Mutating a minibinder against RshC

The target is the bacterial RhsC element core protein RshC, possibly just one domain of it. Its binding site is a surface of beta strands and loops, where aromatic and aliphatic side chains lie among charged ones.

Target sequence: MWPDNRIARDAHYLYRYDRHGRLTEKTDLIPEGVIRTDDERTHRYHYDSQHRLVHYTRTQYAEPLVESRYLYDPLGRRVAKRVWRRERDLTGWMSLSRKPQVTWYGWDGDRLTTIQNDRSRIQTIYQPGSFTPLIRV

Starting binder, a helical protein of 84 residues: GSELEKEVKELFKKYVGDKGYIDESEVDEFAAKVAELVVKLAKEKGSTKSDAEIINRLLMILDLEEDLSNLSKDSLKALLKSVI

Predicted structure:
């Protein structure tokens, strides 16, 4: 599934893998010889039994910065990505948002036809006579 | 050959430029454009994988490289080749 040449560390990251060789953690590092104290962020990745990414988190000092979850249809096509990001709540505390930012993926058979979220709708197929063809730049 | 290089240059210019990374707000649009390209390239090389399999691999690679920093034209081309 993943490349045979797994690395444990490079100039930017420390990497950890599960028993199947899939990346499960990535921690920010400063290049060798310069050690940053205290600001490391940790990315964590979780997979289902079909080896598809289903959950991602990013933390700093155990405080959540980002959480993502990914939804697939029975044909294995990604249909949604939900992202919760840290924001200030009504009491002034920083925490993950109550509602996620959602990206929807639309498919026609095997073809990805749309990507849509709260801010925009992106079509991957240009249609003659369309009003705003976002897919041809 | 020169068509791939041209498409990579256009993608790089639009989404990366001199800053060397892709804005988080543009990652989904970038994914849509790259999806069309990688499917085209895979089929031209005789791939028997479905479009969905190719696109799912692309989306997974982009999620693992969430902020897509330190991109060059060469590394963008390498990323596209790694999908197919």
């Amino acid at each position: 599934m993943w490349p045979d040449n797994r690395i444990a560390r490079d100039a930017h990251y420390l990497y950890r893998y599960d028993r199947h060789g899939r990346l499960t953690e990535k921690t920010d590092l400063i290049p060798e010889g310069v050690i940053r104290t205290d600001d490391e962020r940790t990315h964590r990745y979780h997979y289902d039994s079909q080896h598809r990414l289903v959950h991602y988190t990013r933390t700093q000092y155990a405080e959540p910065l980002v959480e993502s979850r990914y939804l697939y249809d029975p044909l294995g096509r990604r249909v949604a990505k939900r992202v919760w990001r840290r924001e200030r709540d009504l009491t002034g505390w920083m925490s993950l948002s109550r509602k996620p930012q959602v990206t929807w993926y639309g498919w026609d058979g095997d073809r990805l036809t749309t990507i849509q979220n709260d801010r925009s709708r992106i079509q991957t197929i240009y249609q003659p006579g369309s009003f705003t063809p976002l897919i041809r730049v | 050959g020169s068509e791939l290089e041209k498409e990579v240059k256009e993608l790089f210019k639009k989404y990366v430029g001199d800053k060397g990374y892709i804005d988080e707000s543009e990652v989904d649009e970038f994914a849509a454009k790259v999806a069309e390209l990688v499917v085209k390239l895979a089929k031209e090389k005789g791939s028997t994988k479905s479009d969905a399999e190719i696109i799912n691999r692309l989306l997974m690679i982009l999620d693992l490289e969430e902020d897509l920093s330190n991109l060059s034209k060469d590394s963008l081309k390498a990323l596209l080749k790694s999908v197919i």

Every structure and binding effect described here is computed, and none has been measured. Each design is built on the current lead, the best so far, and compared with it. Mutations are always in the binder, whose second and third helices initially supply most of the contacts.

S50D is predicted to diminish binding. The loop serine rests against target D110, and with aspartate there the complex cannot be placed reliably. Repulsion between neighboring carboxylates is a likely cause.

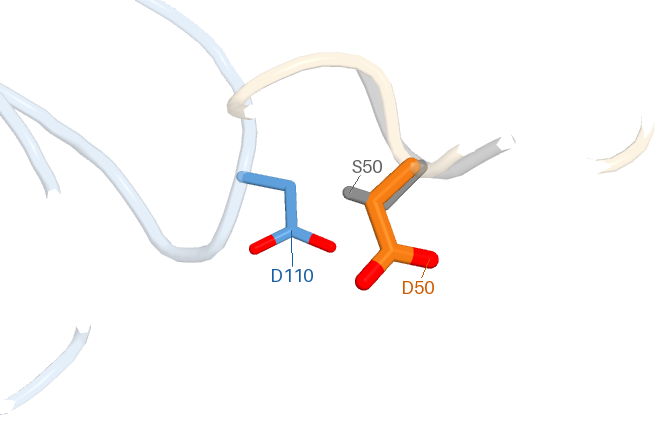
S50D beside target D110, with the old side chain in gray, the new one in orange and target residues in blue. Here and below, any dashes link polar atoms that lie close in one sampled model; a bond that most other predictions lack is treated as absent in the text.

K14F/E29N/D63L/N70H gives a far poorer predicted binder, with no dependable binding mode. In the lead, binder D63 on helix 3 forms salt bridges with target R78 and K81, which leucine cannot do. That is a plausible culprit, though the other mutations may contribute.

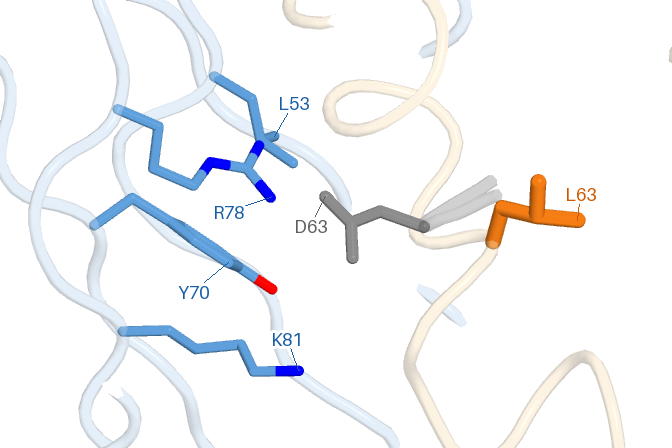
D63L with target L53, Y70, R78 and K81.

D28N is predicted to strengthen binding and becomes the current lead. This helix 2 residue gives up a salt bridge to target K81 and a hydrogen bond to target T103, but stays against target I115. The binder repositions: its A52 leaves target D110, its N56 gains a hydrogen bond to the backbone of target R78, and its M60 reaches target L53. A salt bridge can apparently be worth trading for a better fit elsewhere.

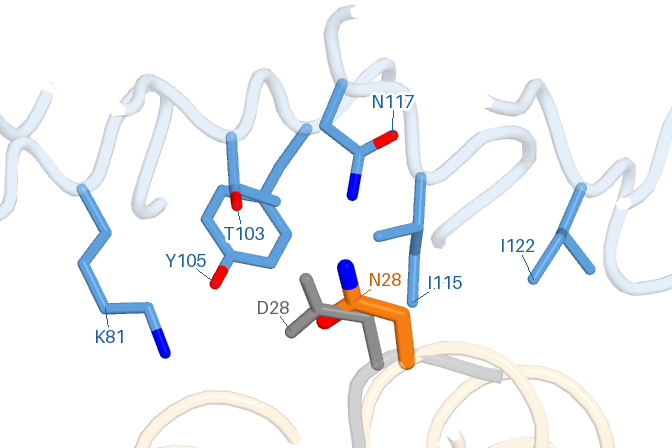
D28N with target K81, T103 and I115.

D51T/L59D/E66D/S82Y is expected to be a much weaker binder, and its placement is uncertain. Binder L59 lies against target R78 and Y105, where aspartate would put a charge in place of nonpolar packing. Shortening binder E66 may also cost its salt bridge to target K81.

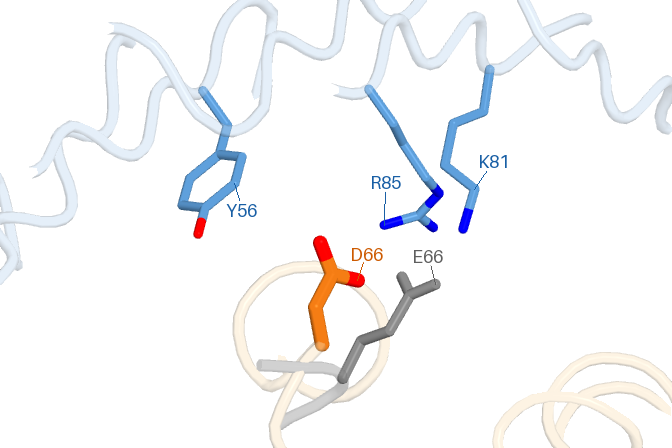
E66D laid onto the earlier design's pose, with target Y56, K81 and R85.

E36K/S50A/E66L/D67W is predicted to weaken binding sharply, leaving no trustworthy complex. It removes the acidic loop residues that pair with target K81 (binder E66) and target R58 (binder D67), although the blame cannot be assigned to either.

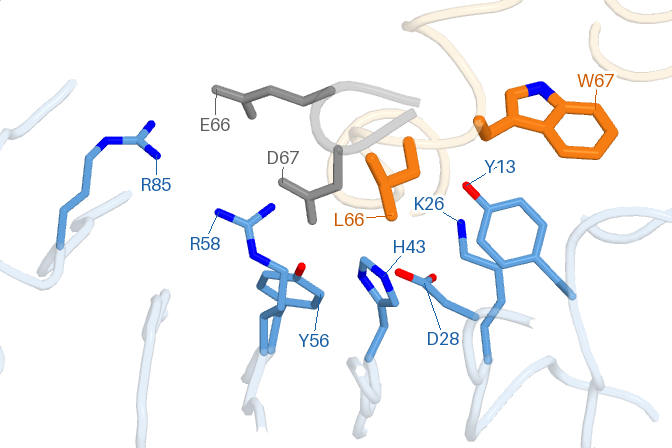
D67W and E66L laid onto the earlier design's pose, with target Y56, R58 and R85.

N56A alone makes a far poorer predicted binder, again without a clear binding mode. The helix 3 asparagine contacts target Y72 and hydrogen-bonds to the backbone of target G76 and R78. Alanine removes both its bulk and its polar group, so either could explain the loss.

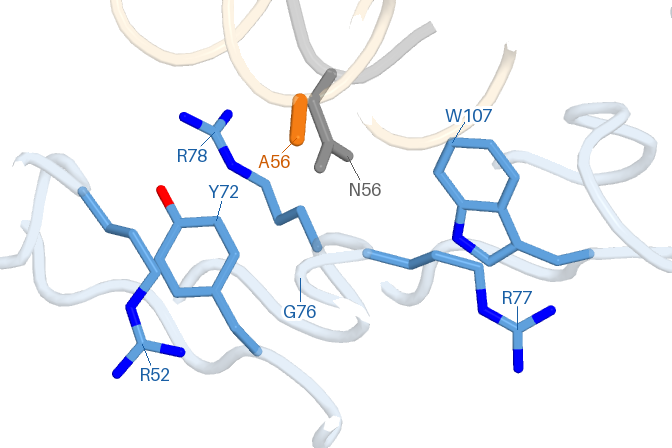
N56A with target Y72, G76 and R78.

E29Q leaves predicted binding essentially unchanged and is not kept. The helix 2 glutamate has a salt bridge to target R136, while glutamine makes no lasting contact. That charge pair seems to contribute little.

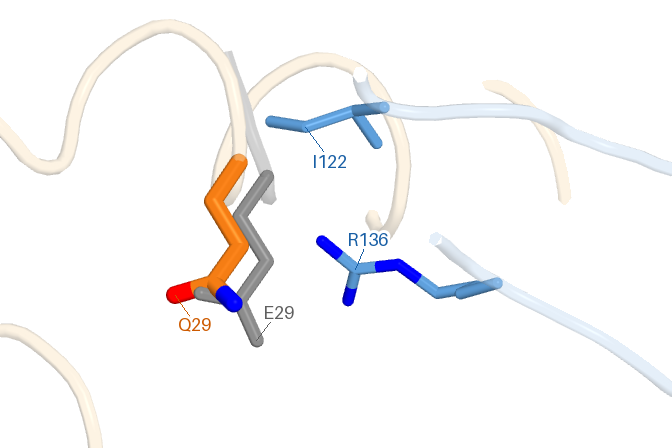
E29Q with target I122 and R136.

N28F is expected to be a weaker binder. The ring touches target I115, as asparagine does, and the binder even adds contacts elsewhere, with target L23, L53 and D110. These do not explain the decline, but they show that extra contacts are no guarantee of improvement.

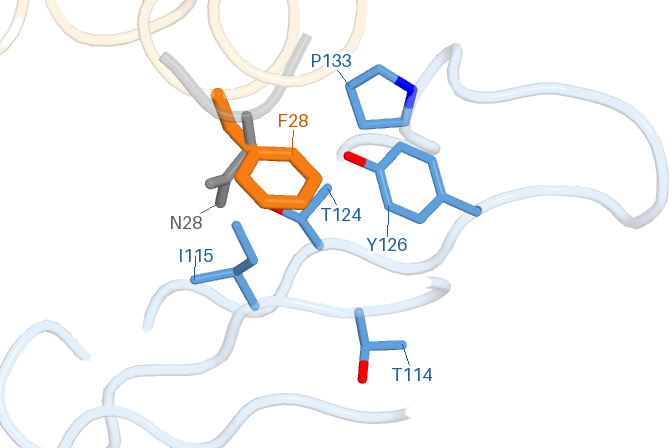
N28F with target T114, I115 and T124, the old binder laid onto the new pose.

V34A is predicted to boost binding and joins D28N in the current lead. Neither side chain at this helix 2 position holds a contact with the target, so the interface offers no explanation. Alanine favors helices more than valine does, which might help indirectly.

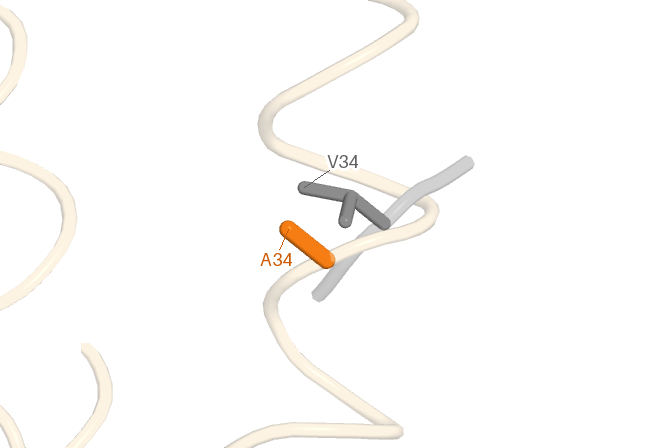
V34A, with no target residue close enough to be drawn.

E36N/I55T/D63Q/D67A is a poorer predicted binder. Binder N36 gains a hydrogen bond to target Y126, and binder T55 still meets target W107 and L112, though with less nonpolar surface. Binder Q63 stays beside target Y70 but loses the salt bridges to target R78 and K81, which may outweigh the gains.

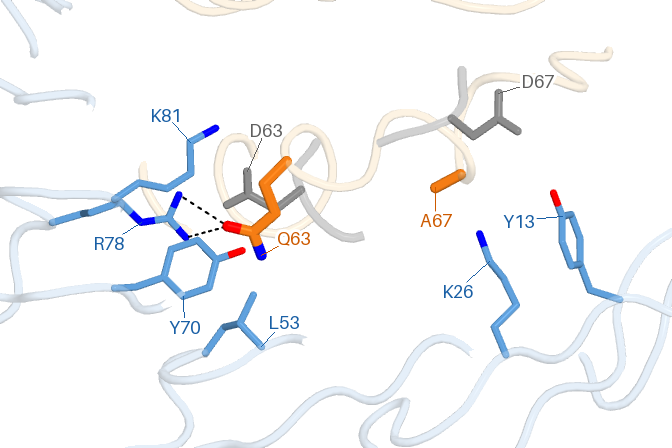
D63Q and D67A with target K26, Y70, R78 and K81.

With N56L, predicted binding holds level, and the lead keeps its asparagine. Leucine gives up the contact with target Y72 and the hydrogen bonds to the target backbone, and leans on target R78 instead. Since alanine fares so badly here, filling the space appears to matter more than hydrogen bonding as such.

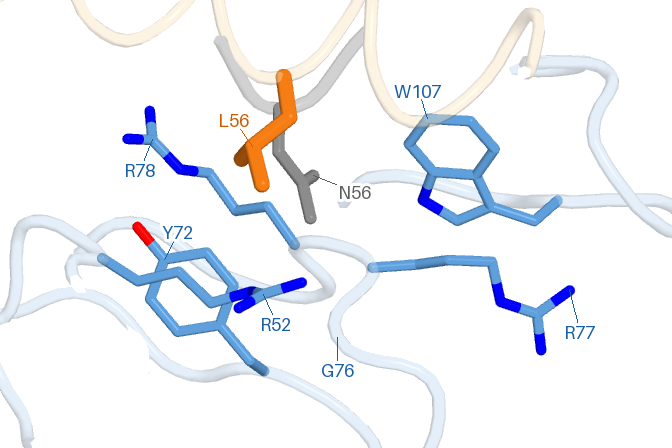
N56L with target Y72, G76 and R78.

E29Q/I55D/D63P/E66I is predicted to diminish binding greatly, and no reliable complex emerges. Aspartate brings a charge to where binder I55 meets target W107 and L112. Proline removes the salt bridges of binder D63 and may distort helix 3. Either change could be damaging.

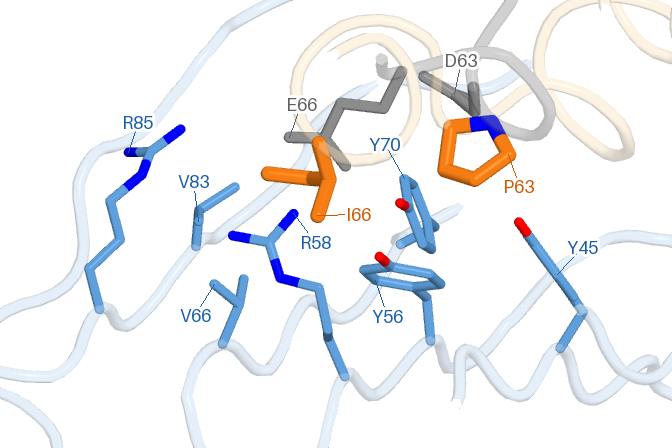
D63P and E66I with target Y56, Y70 and R85.

D51N is a better predicted binder and becomes the current lead. At the start of helix 3, the aspartate sits close to the like charge of target D110. Asparagine keeps the contact and nearly the same shape, so the gain probably comes from relieving repulsion. This agrees with the penalty for S50D.

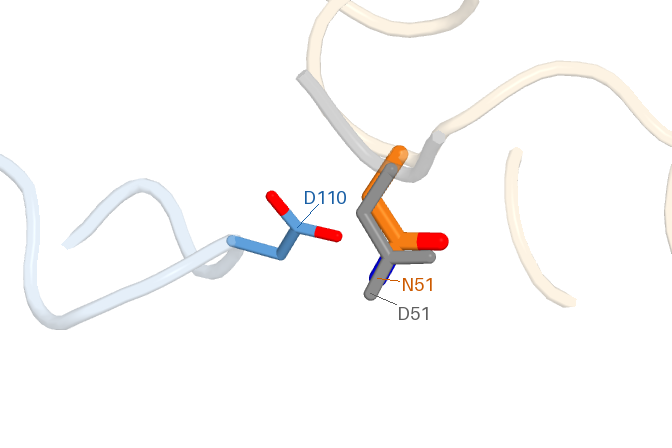
D51N beside target D110.

E24D/I55L/I61E/D63E is expected to be a far weaker binder. The binder moves, its shorter D24 loses the salt bridge to target R85, and its L55 retains target W107 but not L112. Binder E63 keeps its salt bridges but leaves target Y70, while position 61 remains out of contact. Preserving charge and chemical class evidently need not preserve the fit.

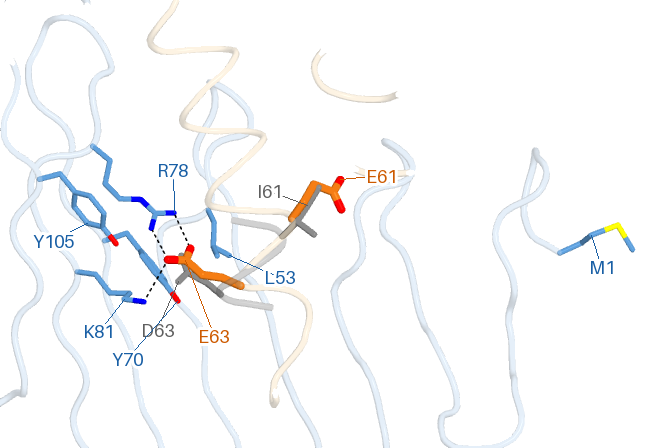
D63E and I61E with target Y70, R78 and K81.

E36I makes no appreciable difference to predicted binding and is left out. The helix 2 glutamate touches target Y126, and isoleucine extends this to target F131 and P133. That additional nonpolar contact seems to offer no net benefit.

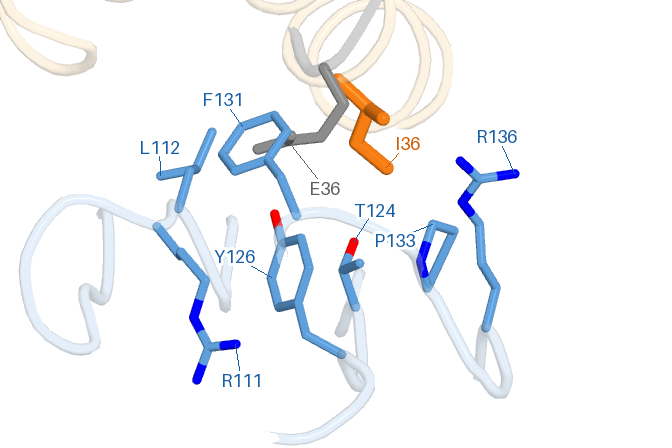
E36I with target Y126, F131 and P133.

E29A/A52V/L59F/L64M is predicted to strengthen binding, and all four mutations enter the current lead. Binder F59 keeps target R78 and Y105 and also reaches L112 and I115. Binder M64 adds target Y47 to W2 and Y45, and its backbone hydrogen-bonds to target K26. Binder V52 now meets target D110 as well as R77, and binder A29 settles against target I122. As the binder adjusts, its D63 gains target L53 and its E36 leaves target Y126. Fuller nonpolar packing is a reasonable explanation, but no single mutation can take the credit.

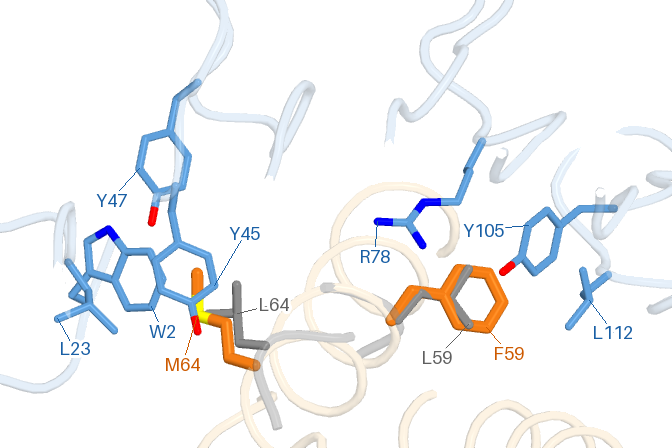
L64M and L59F with target W2, Y45, Y47, Y105 and L112.

I61L has no clear effect on predicted binding and is not adopted. Neither residue at this helix 3 position engages the target, and the two are chemically similar.

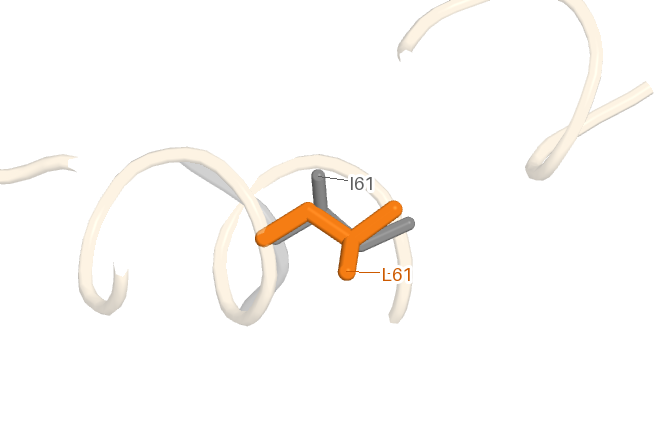
I61L, with no target residue near enough to be drawn.

S25N yields a comparable predicted binder, so the lead stands. Both side chains at this helix 2 position stay free of lasting target contact. Binder N51 picks up a contact with target F131, to no evident advantage.

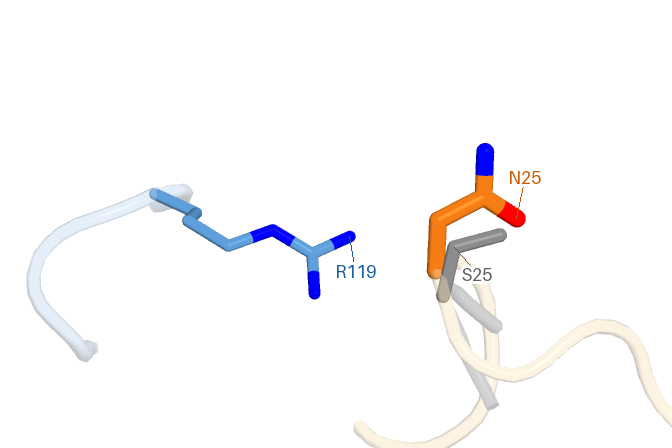
S25N near target R119.

N28D/N51D/M60Q/M64K is predicted to weaken binding severely. Binder D28 recovers its salt bridge to target K81, but binder D51 exchanges a hydrogen bond with target D110 for like-charge proximity. Binder Q60 loses target W2 and L53, and binder K64 also leaves W2, despite hydrogen-bonding to target Y47. As the binder shifts, its N56 loses target Y72 and its F59 loses target I115. Undoing two helpful mutations and replacing nonpolar side chains probably both contribute.

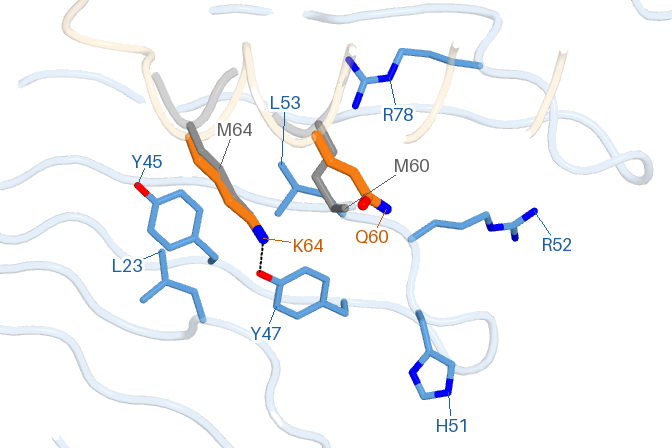
M64K and M60Q with target Y45, Y47, R52 and L53.

The best design overall carries D28N/E29A/V34A/D51N/A52V/L59F/L64M. It is a far better predicted binder than the start, and its interface is modelled with confidence.

Final sequence: GSELEKEVKELFKKYVGDKGYIDESEVNAFAAKAAELVVKLAKEKGSTKSNVEIINRLFMILDMEEDLSNLSKDSLKALLKSVI

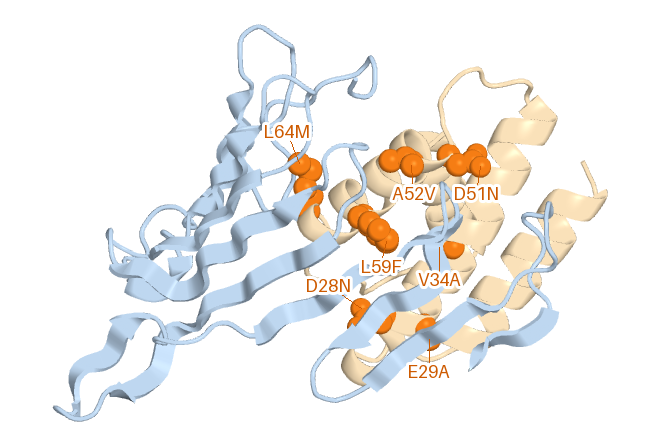
The final complex, with the target in pale blue, the binder in pale orange and side chains that differ from the start as orange spheres.

The predictions favor a binder whose third helix lays nonpolar side chains across this site: isoleucine at 55 against target W107, phenylalanine at 59 against target Y105, L112 and I115, and methionines at 60 and 64 around target W2, L53, Y45 and Y47. Aspartate at 63 pairs with target R78 and K81, and the acidic loop residue at 66 pairs with target R58. Every design that alters position 55 or 63 fares worse, although support for all these choices comes from combined mutations.

Single mutations give firmer guidance. The predictions favor asparagine or leucine over alanine at binder position 56, asparagine over aspartate or phenylalanine at 28, and alanine over valine at 34, away from the interface. Near target D110, they favor neutral residues at binder positions 50 and 51. The main things to avoid are negative charge there, too small a side chain at 56 and, more tentatively, polar or charged replacements in the nonpolar face of helix 3.